# Substitutions in a minibinder against a flavin reductase-like protein

The target is a flavin reductase-like, FMN-binding protein from Erythrobacteraceae.

Target sequence: MRHVAATVYAVTTTLDGQNYGIIATAVSSLSFDPPSLLACINRDASLHDPLTKAERFCINILGLSNRDVAEHFVSPDLDRFAVGDWKEHQGVPILQSAQSSLICTVADRHAFGTHTIFIGALIEASHREDATPLTYFDRNYIDISAAPERQRSA

Starting binder sequence: SSEKELEELFAEMLAEGVAEYREKKGASQKEAIEFIKKAAEAFEEMMRNGEIKSEEELEEAFEEFMEKMLQ

The predicted pose of the binder on its target:
């Protein structure tokens, strides 16, 4: 679905004192009662194996101000957590400036081919009212709030 | 590889599909999990059997799957 705009997430956890995280778009709300979410994580991702063992994870919904974090996370030779206002909360890394941070317990895991579907039961959420969402479209990060007046003033 | 790219696309489509299924059917958590398992089993079989070899075939098959699930 490269032609479909997608919300950008950083999915994070801590295992044995070490932080892990990836950028993901295959995240969805699963249920409202109980509140739960899913994340589809590639088996080759650095987060995958730690997350199969972790008790908790955070789904960080990224805003425009977090683009540098998203871009930094793709560098495998660098500390991914060196960029961004990360803090430990409830045993997992959360991005304080994120549009939202959704802390989950791992409720279930379901393997599918090269991915595992992780189901999280929501235990805490924080939200920022002043954030503009970071969006991924056609392999690029875009600002969907950018002024469209140049094309819509007619 | 092509197969890895198709599985990544499927994961994205599944996330969107479960959201649509919940919204339109008012699915409970149990029903949403059953939707996920049914989709995963069906598409893993179709990919293993060579029934889906391209993004276009995957998209068409997923649209048909969603039509059946939303009836």

All structures and outcomes below are computed predictions rather than measurements, and real binding may differ.

Round 1. Ala11Glu + Val18Ala + Arg22Leu, all in the binder's first helix, is favored by the calculation over the starting design and is carried forward. Ala11 touches only target Cys40, whereas the longer Glu11 also reaches target Ala26, Leu38 and Ala39 and hydrogen-bonds to the Cys40 backbone. Ala18 gives up the valine's contact with target Leu38. Leu22 keeps target Phe32 but loses the arginine's hydrogen bonds to target Ser29 and Leu30. The binder shifts, bringing its Gln29 and Ala32 against target Phe32 while its Glu7 and Glu8 lose contacts. No single substitution can be credited.

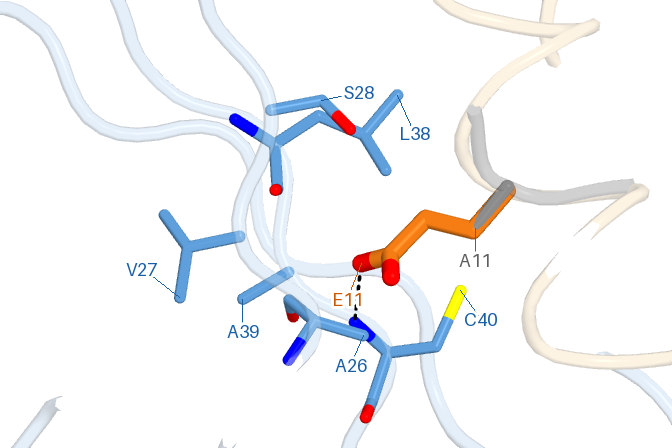
Ala11Glu near target Ala26, Leu38 and Cys40, with the old binder laid onto the new pose, the old side chain gray, the new one orange and target residues blue. Each close-up shows one of several predicted models, with close polar atoms joined by dashes; some don't hold up in repeat predictions, and the text doesn't count them.

Round 2. Ala15Pro, in the first helix, is predicted to be severely damaging and is dropped. Ala15 lightly brushes target Ser28, Ser29 and Leu30, and with proline the binder cannot be placed reliably. Proline lacks the amide hydrogen that a helix needs, so it probably distorts this part of the binding face.

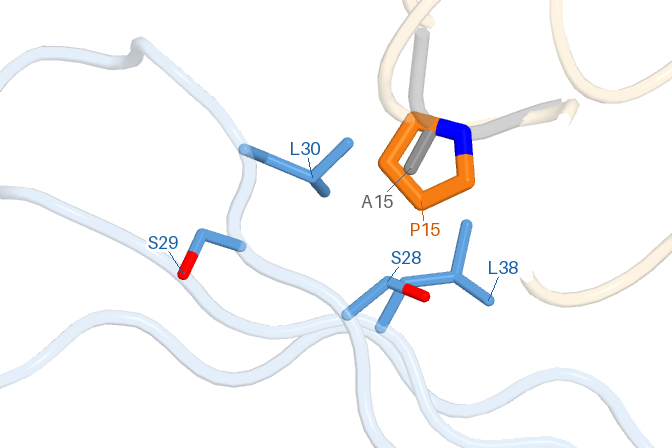
Ala15Pro laid onto the earlier pose, beside target Ser28, Ser29 and Leu30.

Round 3. Ala15Tyr is inferior by the score to the best design so far. Where alanine hardly reaches the target, the ring lies against target Ala26, Val27, Ser28, Leu38 and Cys40 and adds hydrogen bonds. The binder shifts, however, and its Glu11 loses target Ala26, Leu38 and Ala39. Tyrosine appears to compete for a surface that Glu11 already covers, and Ala15 stays.

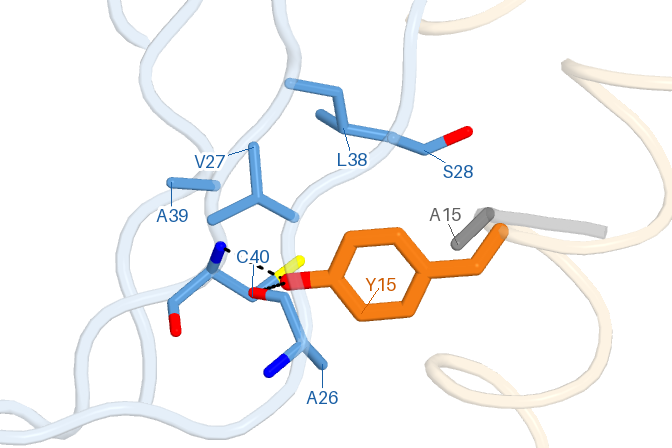
Ala15Tyr with target Ala26, Ser28, Leu38 and Cys40, the old binder laid onto the new pose.

Round 4. Glu5Gln + Glu8Lys + Met47Ile is disfavored by the calculation and is not kept. In the first helix, Gln5 loses the glutamate's contact with target Met1, and position 8 trades target Ala26 for Thr25. In the second, Ile47 loses the methionine's faint contact with target Phe112, and binder Glu41 leaves target His110. Any of these changes could contribute.

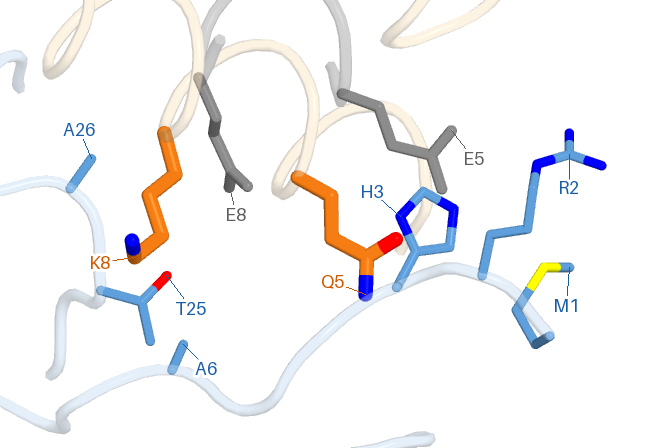
Glu8Lys and Glu5Gln near target Met1, Arg2, Thr25 and Ala26.

Round 5. Glu41Asp, in the second helix, is predicted to be advantageous and joins the best design so far. Glu41 simply rests against target His110, while Asp41 forms a hydrogen bond with it. The charge is unchanged, so the gain probably comes from geometry: a side chain one carbon shorter presents its carboxylate at a better distance from the histidine.

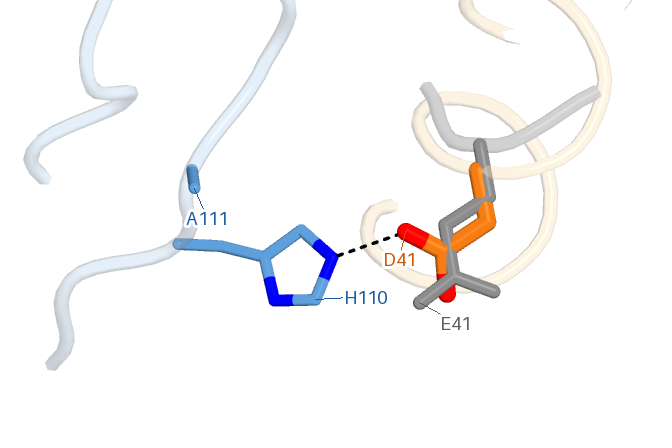
Glu41Asp beside target His110 and Ala111.

Round 6. Glu11Asp + Ala40Glu + Asp41His is far inferior by the score and is discarded. The binder adopts a different pose, in which position 11 leaves target Ala26, Leu38 and Cys40 for the target loop at Gly113 and Thr114. Glu40 presses on target Phe112, which alanine only grazes, and His41 loses the bond to target His110. With the whole binder displaced, the three effects cannot be separated.

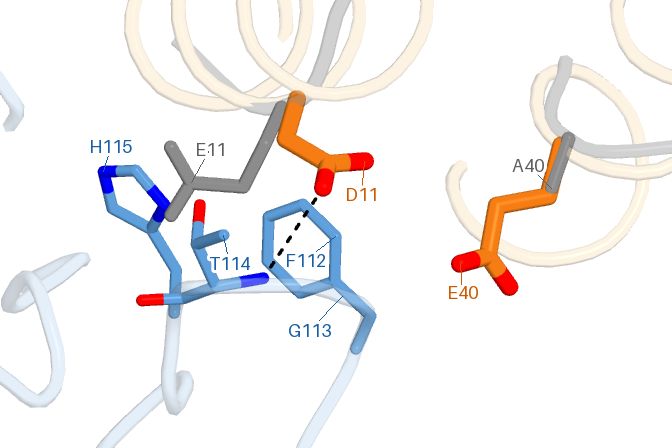
Glu11Asp and Ala40Glu with target Phe112 to His115, the old binder laid onto the new pose.

Round 7. Lys4Arg, early in the first helix, is predicted to be tolerated, with essentially no change. Lys4 only skims target Asn42 and His115, and Arg4 makes no lasting contact. Exchanging one positive side chain for another at the rim seems to matter little, and lysine is retained.

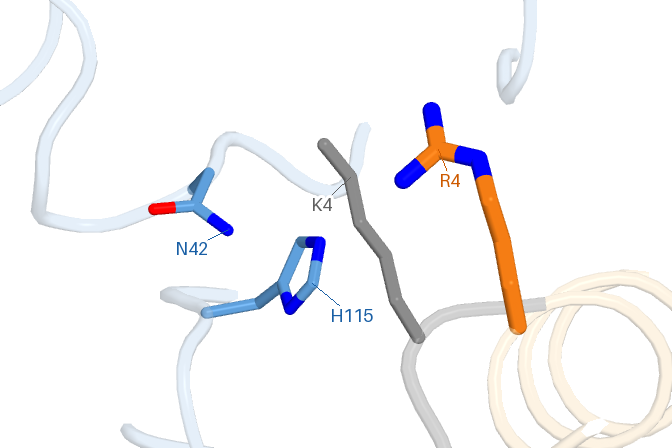
Lys4Arg near target Asn42 and His115.

Round 8. Ala40Leu, in the second helix, is disfavored by the calculation and is set aside. Leucine makes full contact with target His110, Phe112 and Ile117, which alanine only just reaches, but binder Ile36 loses target Leu38. The added bulk may prop the helix away from the target, gaining local contact at the expense of packing one turn away.

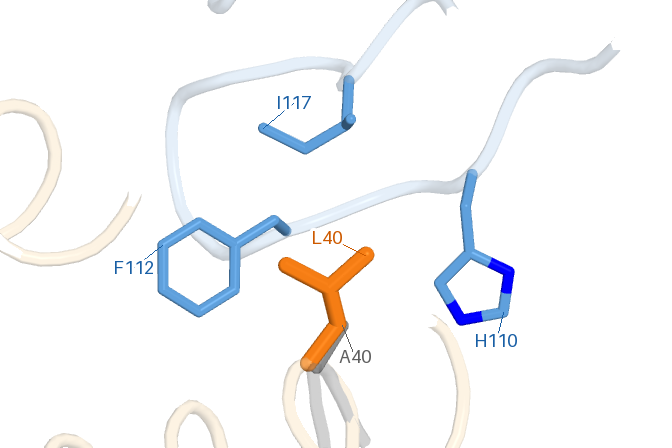
Ala40Leu among target His110, Phe112 and Ile117.

Round 9. Gly17Ala + Glu20Ala + Gln29Arg is predicted to be highly damaging and is not adopted. Positions 17 and 20, in the first helix, have no stable target contact before or after. In the second helix, Arg29 keeps target Phe32 and replaces the glutamine's hydrogen bond to the target Asp33 backbone with a salt bridge to target Asp108. The pose shifts, and binder Glu44 loses its bond to the target Gly113 backbone. The arginine may pull the binder out of place, although the two alanines could also act through the binder's own fold.

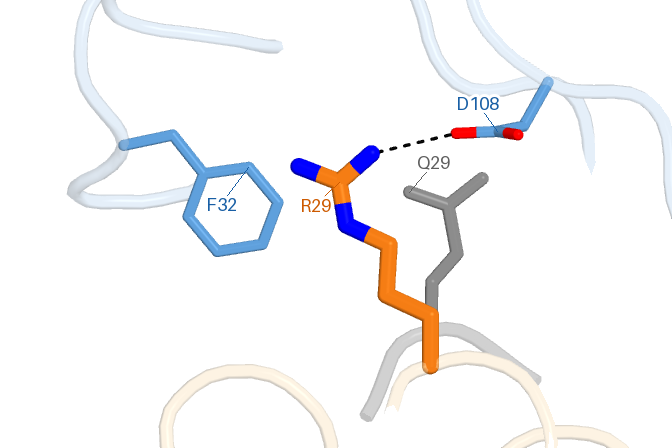
Gln29Arg with target Phe32 and Asp108, the old binder laid onto the new pose.

Round 10. Ala40Glu, this time alone, is strongly disfavored, and alanine remains. Ala40 sits just within reach of target His110, Phe112 and Ile117, and the variant yields no dependable binding pose. A likely reason is that a carboxylate would have to shed water to enter this tight, largely nonpolar site. The substitution could be enough to explain round 6, though that does not clear the other two.

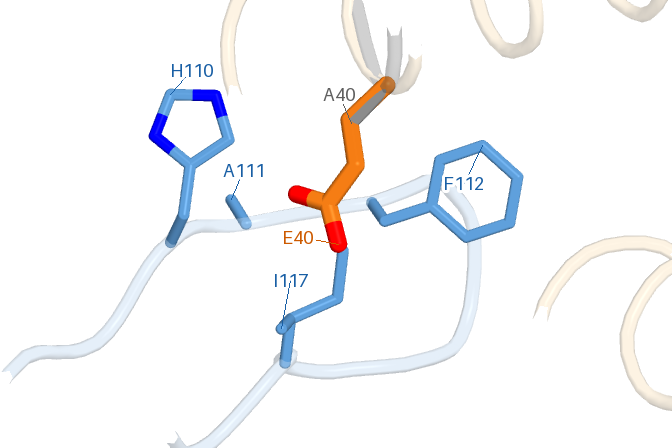
Ala40Glu laid onto the earlier pose, near target His110, Phe112 and Ile117.

Round 11. Met47Ser, late in the second helix, is inferior by the score and is dropped. Met47 lies against target Phe112, while the short, polar serine makes no persistent contact. Binder Phe43 now meets the same ring, but this apparently does not make up for the loss of a long hydrophobic side chain.

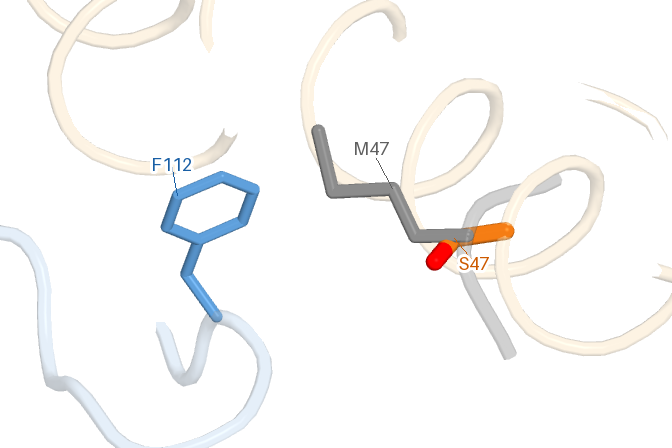
Met47Ser beside target Phe112.

Round 12. For Glu11Leu + Gln29His + Ile36Val, the calculation favors the best design so far over the variant. Leu11 keeps target Cys40 but loses target Ala26 and Leu38. His29 stays on target Phe32 without the bond to the target Asp33 backbone. Ile36, in the second helix, fits against target Leu30, Leu38 and Ile119, whereas the smaller valine scarcely reaches Ile119. Contact thins at all three sites, so the cost cannot be assigned to one.

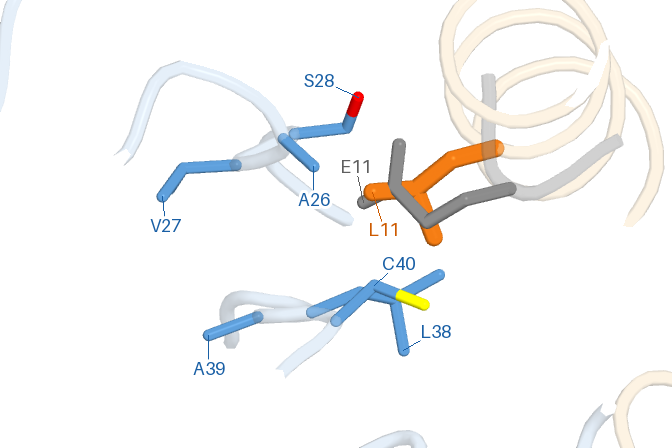
Glu11Leu near target Ala26, Leu38 and Cys40.

Round 13. Met47Ala is predicted to be damaging, and methionine is kept. As with serine, the contact with target Phe112 disappears. Alanine is nonpolar and suits a helix well, so the two results together point to the missing length of the methionine more than to the polarity of serine.

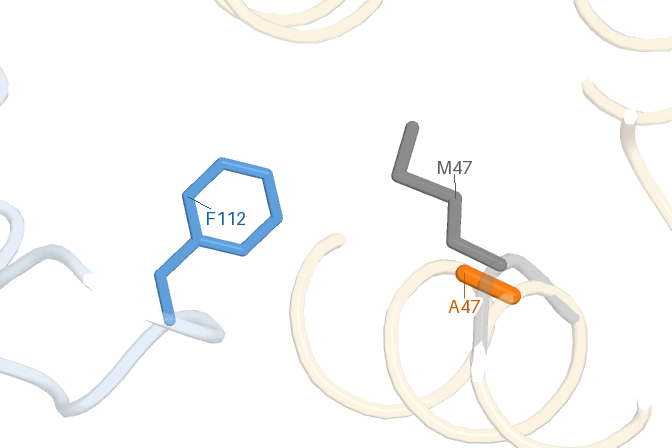
Met47Ala beside target Phe112.

Round 14. Gln29Tyr is superior by the score and is carried forward. Glutamine touches target Phe32 and bonds to the target Asp33 backbone. Tyrosine gives up that bond but spreads across target Phe32, Asp33, Pro34 and Ala107 and hydrogen-bonds to target Ser36. Binder Ala18 and Ile36 also gain target Phe32, while binder Ile33 moves from that residue to target Asp108. A broad ring with a polar tip seems well matched to this junction of loop and strands.

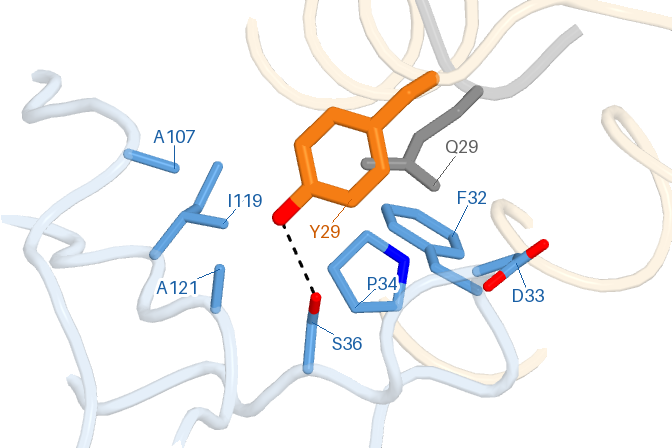
Gln29Tyr with target Phe32, Asp33, Pro34, Ser36 and Ala107.

Round 15. Ala40Phe is heavily disfavored by the calculation and is not retained. In place of the alanine's light contact with target His110, Phe112 and Ile117, the ring meets target Cys40, Phe112 and His115 in a different binding pose. Taken with leucine and glutamate, this suggests that the existing pose has little room at binder position 40.

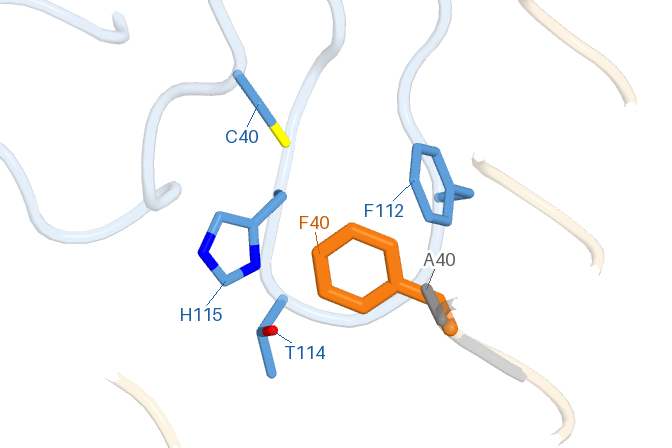
Ala40Phe with target Cys40, Phe112 and His115, the old binder laid onto the new pose.

Round 16. Ala15Gly + Ala32Pro + Glu44Ala is far inferior to the best design so far and is discarded. No trustworthy pose emerges. Before the change, Ala15 lies near target Ser28 to Leu30, binder Ala32 touches target Phe32, and Glu44 contacts target Phe112 and bonds to the target Gly113 backbone. Glycine may loosen the first helix, proline may kink the second, and alanine cannot supply a side-chain hydrogen bond, but their shares are unknown.

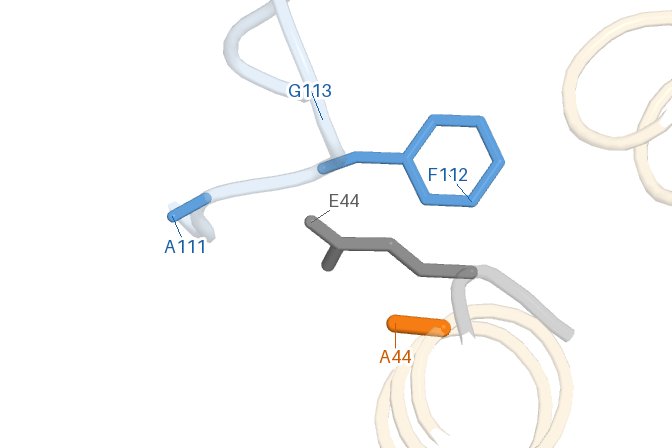
Glu44Ala near target Ala111, Phe112 and Gly113.

Round 17. Tyr29Leu + Lys37Ile + Met47Lys, all in the second helix, is predicted to be very damaging and is not kept. The variant's placement is too uncertain to show new contacts. It lacks the tyrosine ring and its bond to target Ser36, as well as Lys37, which touches target His110 and forms a salt bridge with target Asp108. It also puts a charge where Met47 grazes target Phe112. Several anchors may be weakened at once.

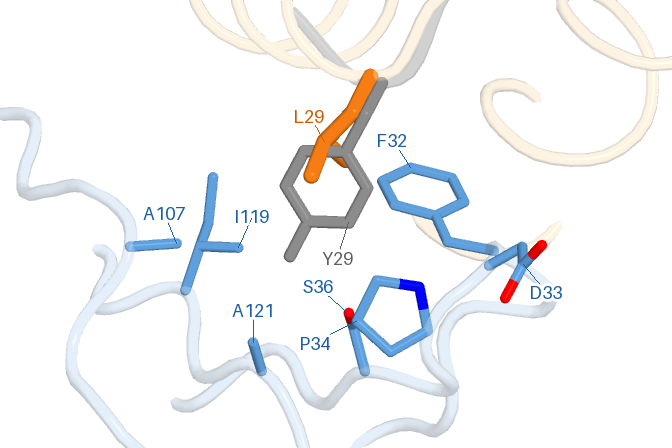
Tyr29Leu laid onto the earlier pose, near target Phe32, Pro34, Ser36 and Ala107.

Round 18. Ala15Leu is strongly disfavored by the calculation and is dropped. Leucine turns the alanine's marginal contacts into packing against target Ser28 and Leu38, but binder Glu11 and Leu14 both lose Leu38, and binder Tyr29 loses target Asp33. As in round 3, a larger residue here appears to displace its neighbors. Size alone does not explain why leucine fares worse than tyrosine, whose hydrogen bonds may partly compensate.

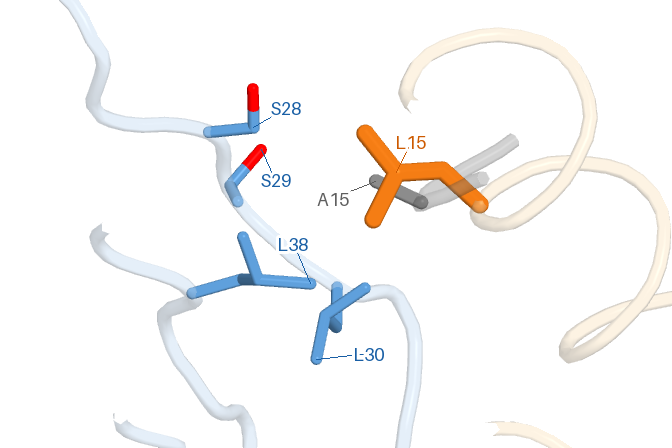
Ala15Leu among target Ser28, Ser29, Leu30 and Leu38.

The best design overall comes from round 14 and carries Ala11Glu + Val18Ala + Arg22Leu + Gln29Tyr + Glu41Asp. It is far superior to the starting design by the score, and its interface is predicted with confidence.

Final binder sequence: SSEKELEELFEEMLAEGAAEYLEKKGASYKEAIEFIKKAADAFEEMMRNGEIKSEEELEEAFEEFMEKMLQ

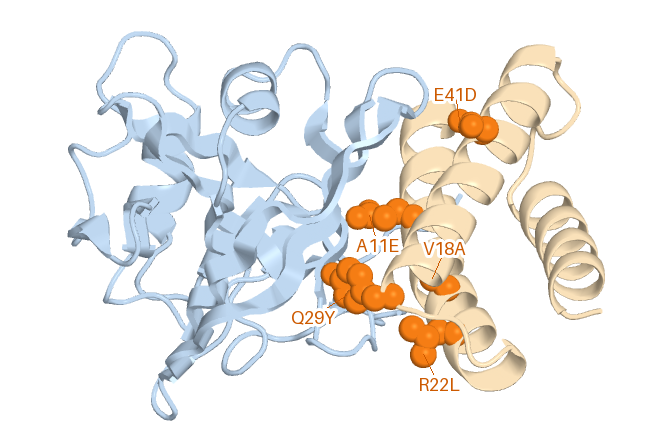
The whole final complex, with the target pale blue, the binder pale orange and the side chains that differ from the start as orange spheres.

Against this target, the predictions favor two helices covering a hydrophobic surface formed by target Leu30, Phe32, Leu38, Phe112 and Ile119. Binder Leu14, Ile33 and Ile36 supply nonpolar packing on the strands, while binder Ala18, Leu22 and Ala32 gather around target Phe32. Binder Phe10 meets target Phe112, and near that ring a long methionine at position 47 is preferred to serine or alanine, although its contact is light in the final design. Binder Glu11 spans target Ala26, Leu38 and Cys40, but it is never tested alone.

The clearest predicted gains lie at the edges of this surface. Binder position 29 is best served by tyrosine, which covers the loop at target Phe32 to Pro34 and bonds to target Ser36. Position 41 does better with the short acid aspartate, which bonds to target His110. Binder Lys37 and Glu44 add polar links to target Asp108 and Gly113, though their separate value is untested.

The predictions favor keeping alanine at binder positions 15 and 40, where every larger side chain tried does worse, even when it adds contacts of its own. They also argue against proline within the binding helices and against a negative charge at position 40. A new contact is best judged together with what the neighboring residues lose.